# Substitutions in a minibinder against a HotDog ACOT-type domain

The target was a HotDog ACOT-type domain-containing protein, named for a fold in which a curved β-sheet wraps around a central helix.

Target sequence: MSDGTPTDQHQAQPDMAHPDMEGGPALRTIAMPADTNPNGDIFGGWLLSQMDLAGGVAALRRAGGRVATVGIEAMTFHKPVYVGDEVSCFAHVTKVGRTSIRVRVETWVRRQRSAGEAIKVTEGVFTYVAIGEDRRPREVPPE

The starting design was a helical minibinder of 63 residues.

Starting sequence: MPLTDEEVEEVLEELKKENPKLYGFIENNYEASLMVIAGADQSETKEEFKKFLLRNYKFYFGQ

In silico complex, binder last:
Amino acid sequence: MSDGTPTDQHQAQPDMAHPDMEGGPALRTIAMPADTNPNGDIFGGWLLSQMDLAGGVAALRRAGGRVATVGIEAMTFHKPVYVGDEVSCFAHVTKVGRTSIRVRVETWVRRQRSAGEAIKVTEGVFTYVAIGEDRRPREVPPE
Amino acid sequence: MPLTDEEVEEVLEELKKENPKLYGFIENNYEASLMVIAGADQSETKEEFKKFLLRNYKFYFGQ
């Protein structure tokens, strides 16, 4: 027995792989009504915070410890995010300096009202600094 | 190659004249000092570094 869902229909069509799917998303969540601005649109600031969390996880793992967000740039909003969307943030470290880590973050959504095809909605570049217990800059370990 | 300390200071002196609000933000805010460190670390030219600071300052102050 199928699981009684459109899953069988989706199994007849190959799933599109997300670009940079290696290791899965750094963050996956559902956009909720509480995340909307007064006009009922998903708030860009909320989305930015999710991307920052995703980038921060990648940076934290690379740094072997605490990081601080120090730069956000090259943000491109391709398509809106709607309430009910499955939001996946993918993070890829692109450059490591002495104390800094640059991370490209892409946000993909899977809309519940479509065939489950994932689409890229936002991307940006986040820069982090590794910090120690005293919150001062710390060298990023080799590798 | 990362920027030298001299190149960083040159950019900051230019900003003091060109964008005193950004310079003041850098001078009075610890998180902005981290931004300067990261920018110098990630940039290969003074122009890239100055643009890094301006873009991220605008983000923090809502432009």
């Amino acid at each position: 027995m199928s699981d009684g869902t459109p899953t069988d229909q989706h199994q007849a069509q190959p799933d599109m792989a997300h670009p940079d799917m290696e290791g899965g998303p750094a963050l996956r969540t559902i956009a909720m009504p509480a995340d909307t601005n007064p006009n009922g649109d998903i708030f860009g600031g909320w989305l930015l915070s999710q991307m920052d969390l995703a980038g921060g996880v990648a940076a934290l793992r690379r740094a072997g410890g605490r990081v601080a967000t120090v730069g956000i740039e090259a943000m491109t909003f391709h398509k809106p995010v709607y309430v009910g969307d499955e939001v996946s943030c993918f993070a890829h470290v692109t450059k490591v300096g002495r104390t800094s880590i640059r991370v490209r973050v892409e946000t993909w959504v899977r809309r519940q009202r479509s065939a489950g095809e994932a689409i890229k909605v936002t991307e940006g570049v986040f820069t982090y600094v590794a910090i120690g217990e005293d919150r001062r800059p710390r060298e990023v370990p080799p590798e | 190659m990362p920027l030298t300390d001299e190149e960083v200071e040159e950019v900051l002196e230019e900003l003091k004249k060109e964008n005193p609000k950004l310079y003041g933000f850098i001078e009075n805010n610890y998180e902005a000092s981290l931004m300067v460190i990261a920018g110098a670390d990630q940039s290969e030219t003074k122009e890239e570094f100055k643009k890094f600071l301006l873009r991220n300052y605008k983000f923090y102050f809502g432009q």

The site on the target comprised strand residues A68 to E73, K95, V96, S100 to R102, T127 and V129, loop residues G97 to T99, I131, R135 and P137, and the helical residue L48. The binder faced it with helices 3 and 4. All structures and binding outcomes described here were computed, and none was measured. Each candidate was made from, and compared with, the best design up to that point, termed the working design.

## Helix 3 and the target's sheet and loops

The first candidate carried L34→E. Binder L34, in helix 3, had rested against target V70, V129 and P137. The substitution produced weaker predicted binding and was not kept. The model could not place this candidate on the target with confidence, plausibly because a carboxylate among three nonpolar side chains would shed water without finding a polar partner.

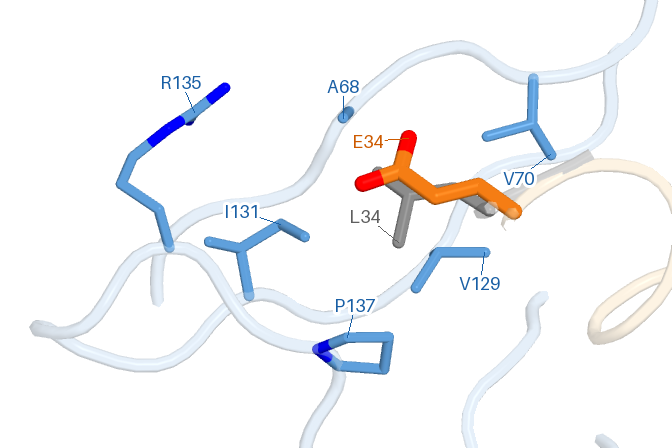
Close-up of L34→E near target V70, V129 and P137, with the old side chain in gray, the new one in orange and target residues in blue. These views use one predicted model apiece and draw its polar contacts as dashes; the text goes by what most predictions agree on, which may be fewer bonds.

The next candidate combined F25→K and D41→E. Binder F25, in helix 2, had no consistent contact with the target. D41, in helix 3, had touched target G97, R98 and S100, hydrogen bonding to the backbone of R98, T99 and S100 and to the S100 side chain. As a result of the pair, predicted affinity was gained, and both entered the working design.

K25 also stayed clear of the target, while E41 kept those hydrogen bonds and added one to the T99 side chain. Binder E44 formed a salt bridge with target K95, binder F52 reached target G71, and the salt bridge from binder R55 to target E73 was lost. The longer acid may have fitted the loop better, although neither substitution was tested alone.

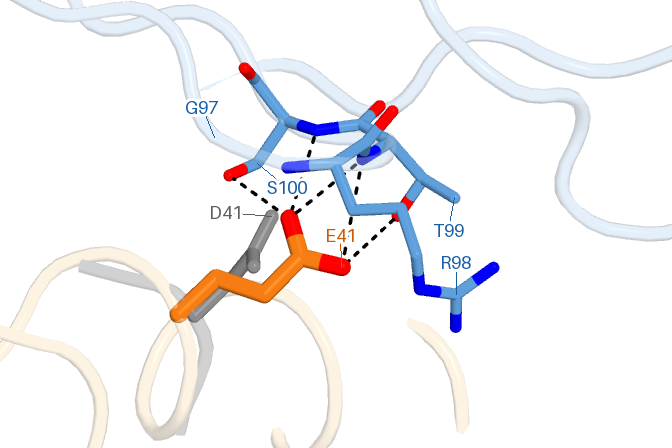
Close-up of D41→E with target G97, R98, T99 and S100.

Q42→H altered the adjacent position. Binder Q42 had lain against target K95, S100 and R102, hydrogen bonding through its backbone to K95 and R102 and through its side chain to S100 and R102. Predicted affinity after the substitution was greatly reduced, and Q42 was retained. No reliable binding arrangement emerged. A rigid imidazole probably could not reproduce the geometry of glutamine's flexible amide.

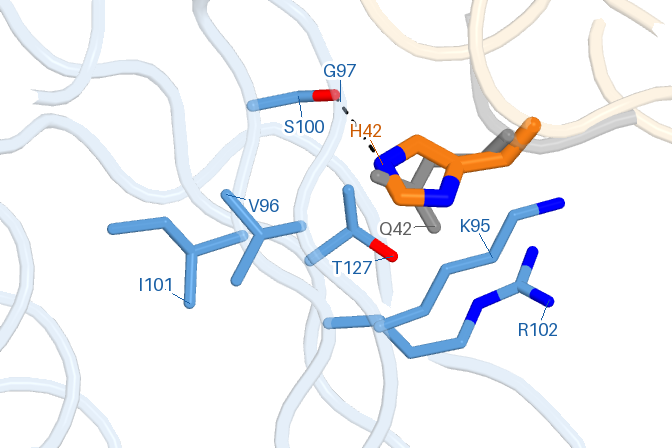
Close-up of Q42→H with target K95, S100, R102 and T127.

Q42→N shortened the same side chain, which had bridged target S100 and R102, by one methylene. This form was predicted to perform far worse than the working design and was discarded. N42 kept a hydrogen bond to S100 and a contact with R102, but lost its other bonds and its contact with K95. The salt bridge from binder E44 to target K95 also disappeared, as did contacts from binder E41 to target S100 and binder F52 to target E73. An amide evidently needed sufficient reach here.

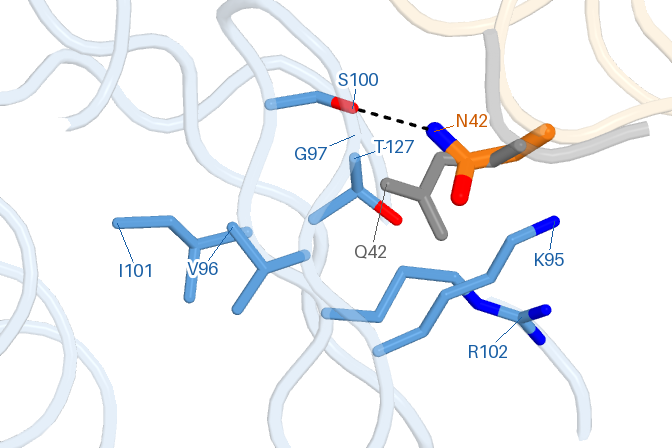
Close-up of Q42→N with target K95, S100 and R102.

Y30→E replaced a helix 3 tyrosine that had leaned on target R135 and hydrogen bonded to its backbone. In the calculations the substitution appeared neutral, and Y30 stayed. E30 made no lasting contact, despite the nearby arginine, and binder L34 lost touch with target V70. The tyrosine's interactions therefore seemed to contribute little.

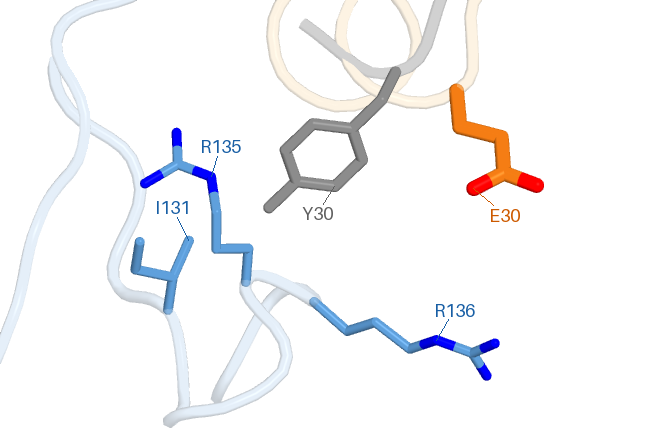
Close-up of Y30→E with target I131, R135 and R136.

## Helix 4 and the strand around target I72

N56→R and F59→Y were introduced together. Binder N56 had sat against target G71 and hydrogen bonded to the backbone of I72, a residue that binder F59 also touched. The pair produced a large loss in predicted binding and was dropped. R56 bonded instead to the backbone of T69 and V70 while touching V70 and G71, and Y59 made no persistent contact. Losing both links to I72 may have been costly, but the two effects could not be separated.

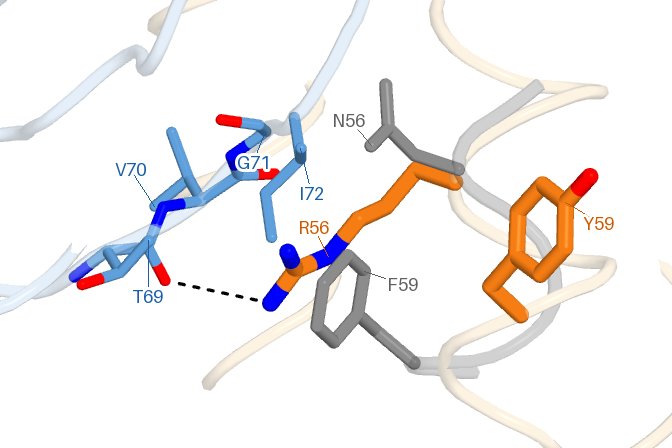
Close-up of N56→R and F59→Y with target T69, V70, G71 and I72.

## The nonpolar surface around target V70 and P137

L34→E was tried again, now alongside K25 and E41, with binder L34 still touching target V70, V129 and P137. It produced much weaker predicted binding and was rejected. E34 retained only P137, and binder E41 lost some contact with target S100. Both candidates at position 34 were consistent with a penalty for placing charge on this nonpolar patch.

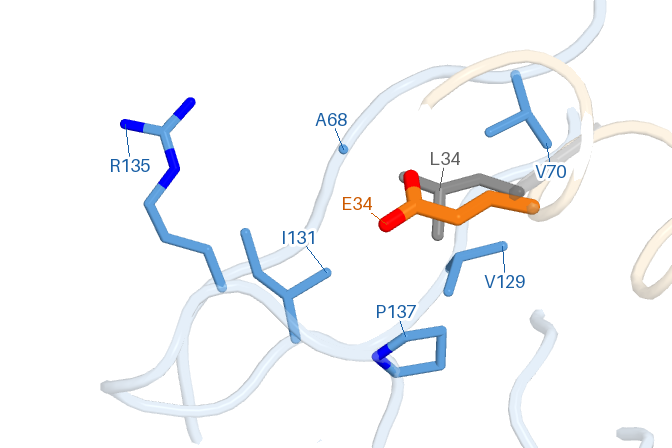
Close-up of L34→E with target V70, V129, R135 and P137.

E31→L changed a helix 3 glutamate that had made no regular contact with the target. Predicted affinity was gained as a result, and L31 joined the working design. The leucine settled against target V70, and binder M35, one turn along, now touched V70 too. Exchanging an acid for a hydrocarbon side chain probably extended the nonpolar cover that L34 already gave this valine.

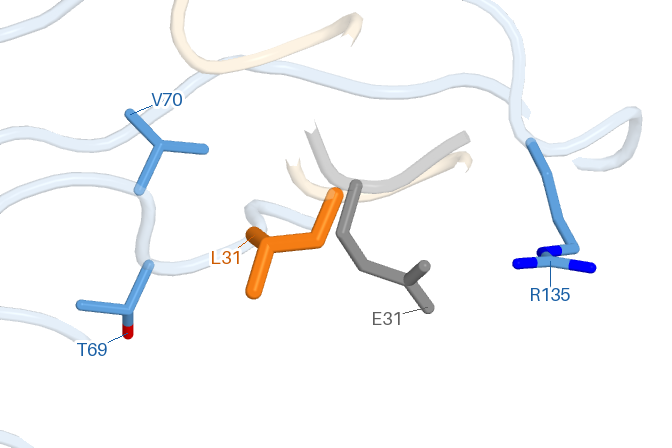
Close-up of E31→L with target T69, V70 and R135.

I37→L exchanged binder I37, which had touched target P137, for its isomer. Computed affinity was essentially unchanged, and I37 was kept. L37 contacted target T99 as well as P137, but the added contact brought no evident benefit, suggesting that either branching pattern fitted.

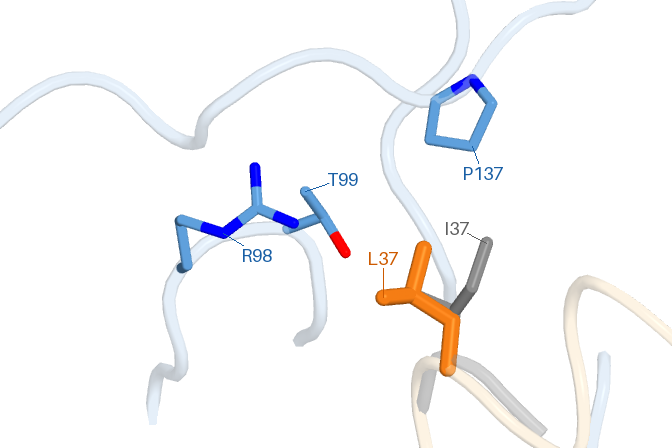
Close-up of I37→L with target R98, T99 and P137.

## The polar region around target S100, and outlying binder positions

One candidate paired Q42→E with E48→P. Binder Q42 had held its hydrogen bonds to target K95, S100 and R102, whereas binder E48, in helix 4, had not engaged the target. This form was modelled to perform far worse than the working design, and neither substitution was kept.

E42 formed a salt bridge with target R102 and a hydrogen bond to T127, but lost S100 and lay near the like charge of E73. P48 made no contact. Binder R55 regained its salt bridge with E73, while binder E41 and F52 lost contacts. Charge repulsion, loss of the amide's hydrogen bond donor or helix distortion by proline could each have contributed.

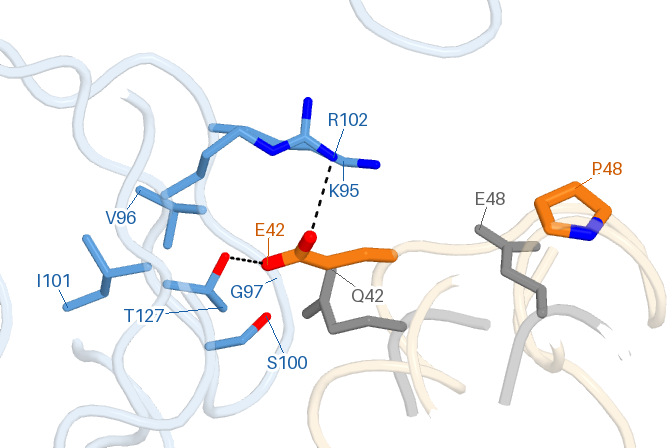
Close-up of Q42→E and E48→P, with target K95, S100, R102 and T127.

E41→N was combined with F59→M. Binder E41 had been hydrogen bonded into the target's R98 to S100 segment, and binder F59 had touched target L48 and I72. In the calculations the pair appeared to compromise binding severely, and it was set aside. The complex could not be modelled with confidence. A neutral amide would be expected to suit a cluster of backbone NH groups less well than a carboxylate, though loss of the aromatic ring may also have mattered.

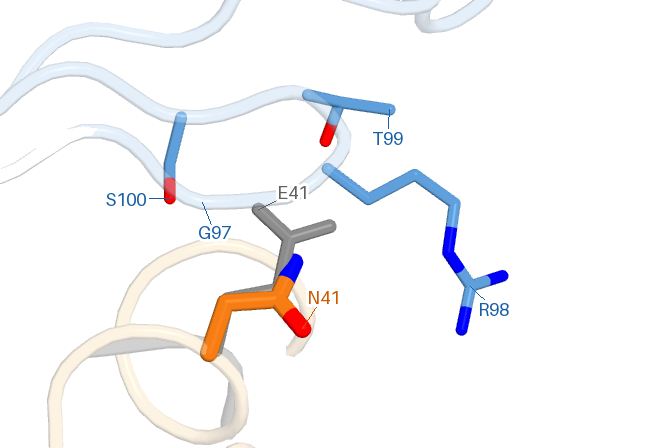
Close-up of E41→N with target G97 to S100, the variant laid onto the earlier design's pose.

E6→K reversed a charge in binder helix 1, at a position without target contacts. Introduced into the working design, it produced no net change in predicted binding and was not adopted. K6 likewise stayed away from the target, which probably explained the indifference to its charge.

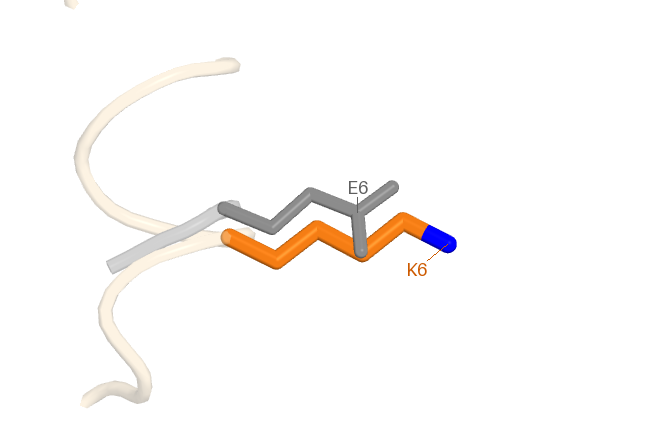
Close-up of E6→K, with no target residue near enough to be drawn.

## Hydrogen bonds to the target backbone

N56→K replaced the binder asparagine that had touched target G71 and bonded to the I72 backbone. It produced much weaker predicted binding, so N56 remained. K56 preserved both interactions, and binder R55 formed a salt bridge with target E73, but binder F52 lost its contacts with target G71, E73 and T127. The longer, charged side chain may have kept its bond only by pushing helix 4 out of position. This agreed with the earlier candidate containing R56.

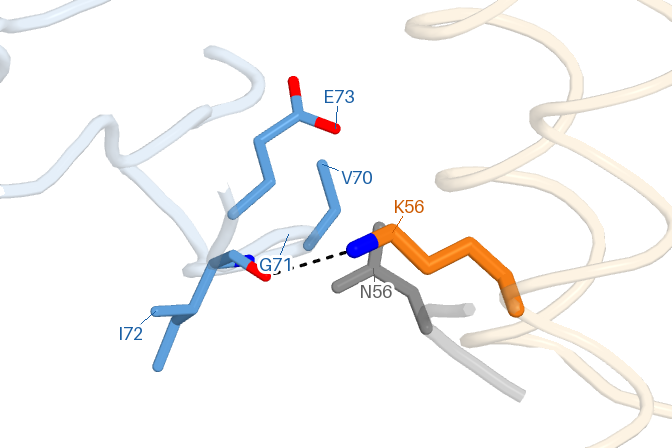
Close-up of N56→K with target V70, G71, I72 and E73.

E41→G removed the binder side chain that had touched target G97 to S100 and made hydrogen bonds along that segment. Much of the predicted affinity was lost as a result, and E41 was retained. No dependable placement on the target was found. Glycine offered no carboxylate to the loop and may also have loosened helix 3. As a single substitution, it showed the importance of position 41 directly.

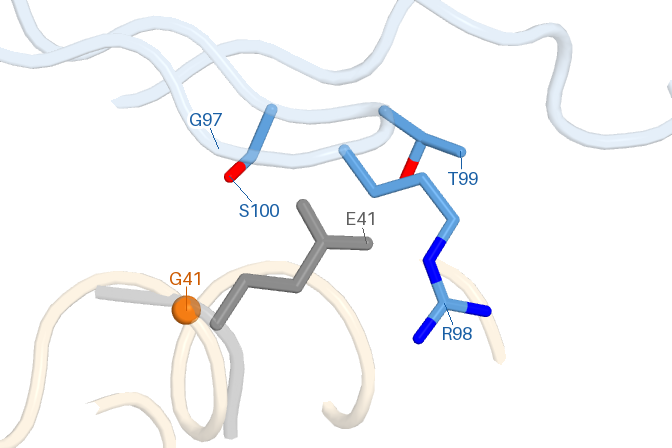
Close-up of E41→G with target G97 to S100, the variant laid onto the earlier design's pose.

## Helices 3 and 4 across the site

Y57→F removed a hydroxyl from a binder residue in helix 4 that had no sustained target contact. Predicted affinity improved, and F57 was carried forward. F57 did not engage the target either, and binder F59 lost its contact with target L48. The contacts did not explain the gain, although better packing within the binder was one possibility.

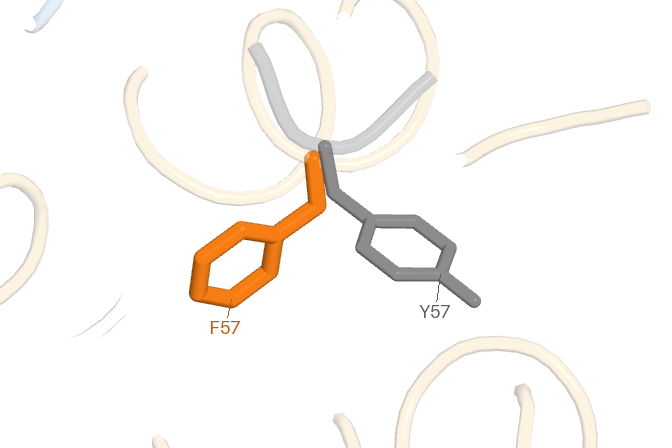
Close-up of Y57→F, with no target residue near enough to be drawn.

Y30→W enlarged the binder ring that had rested on target R135 and bonded to its backbone. This form was predicted to perform on a par with the working design, and Y30 stayed. W30 kept both interactions and added target I131, while binder E41 lost its contact with target G97 and binder E44 its salt bridge with K95. With glutamate also tolerated, position 30 seemed to have little influence.

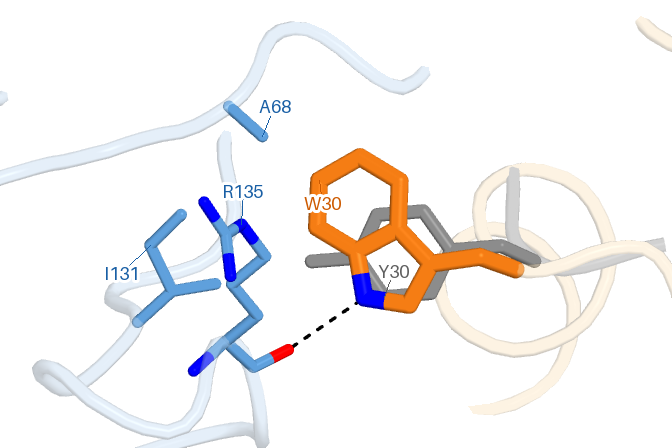
Close-up of Y30→W with target A68, I131 and R135.

M35→D replaced the binder methionine that had lain against target V70. According to the model it sharply compromised binding, and it was discarded. D35 still touched V70, but binder L31 no longer did, and binder F52 lost target G71, while binder R55 gained contact with target E73. As at position 34, an acid probably fitted poorly beside the valine. Aspartate's low helix propensity may have added to the cost.

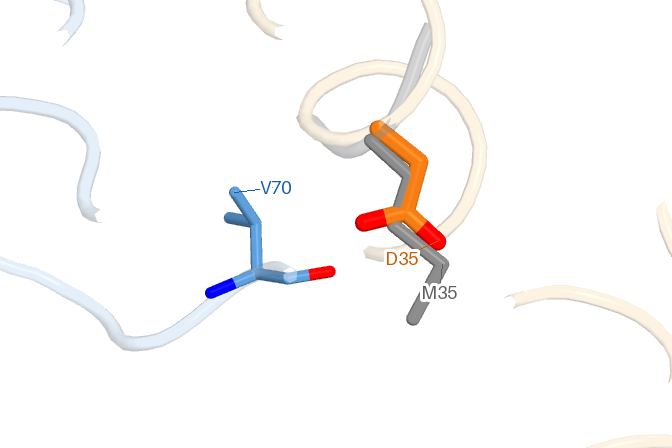
Close-up of M35→D with target V70.

I37→L was tested again in the current working design, where binder I37 only grazed target T99 and P137. It produced no net change in predicted binding and was not adopted. L37 made fuller contact with both residues, again suggesting that closer packing at this spot was worth little.

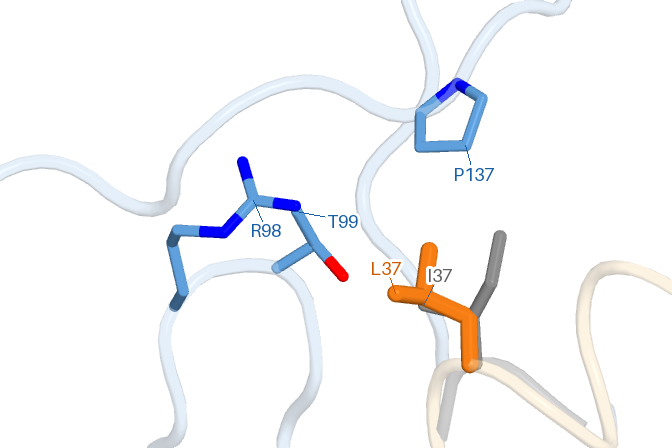
Close-up of I37→L with target R98, T99 and P137.

E41→D and Q42→N shortened two neighbouring binder side chains at once. E41 had hydrogen bonded to target R98, T99 and S100, and Q42 had touched K95, S100 and R102, bonding to the first two. The pair produced much weaker predicted binding and was rejected. The model gave no trustworthy arrangement of the complex. Q42→N had been damaging alone and could have accounted for much of the loss, whereas D41 had engaged the loop in the starting design.

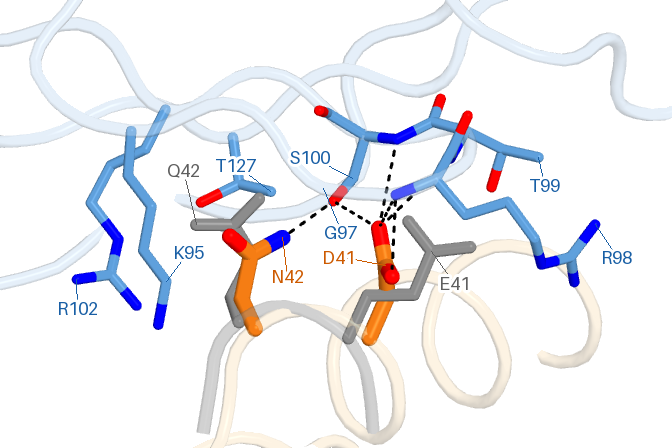
Close-up of E41→D and Q42→N with target K95, R98, T99, S100 and R102.

## The resulting design and the preferences of the site

The best design overall carried F25→K, E31→L, D41→E and Y57→F. It was predicted to bind far better than the starting design, and its interface was modelled with confidence.

Final sequence: MPLTDEEVEEVLEELKKENPKLYGKIENNYLASLMVIAGAEQSETKEEFKKFLLRNFKFYFGQ

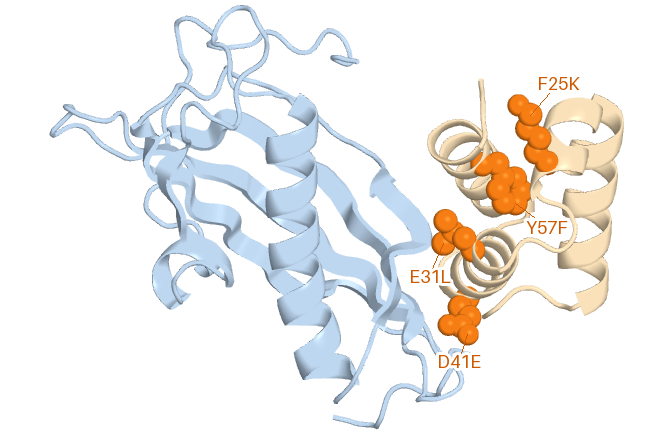
The whole final complex, with the target in pale blue, the binder in pale orange and the side chains that differ from the start as orange spheres.

The predictions favored a binder that engaged three parts of this target. At the polar region from target K95 to R102, they favored a carboxylate at binder position 41, bonded to the backbone of R98 to S100, with glutamine beside it at 42. Glutamate was the best supported acid, although its gain came together with K25. On the nonpolar surface, they favored hydrophobic L31, L34 and M35 around target V70, with L34 also covering V129 and P137. Along the target strand from G71 to E73, they favored a compact asparagine at 56, bonded to the I72 backbone, with binder F52 seated nearby against G71, E73 and T127.

Binder positions 6, 30 and 37 tolerated the substitutions tried, and phenylalanine was preferred to tyrosine at 57 for reasons the contacts left open. The predictions disfavored acids at 34 and 35, glycine at 41, histidine or asparagine at 42, and a long basic side chain at 56. New salt bridges did not rescue candidates that had disturbed these three parts of the interface.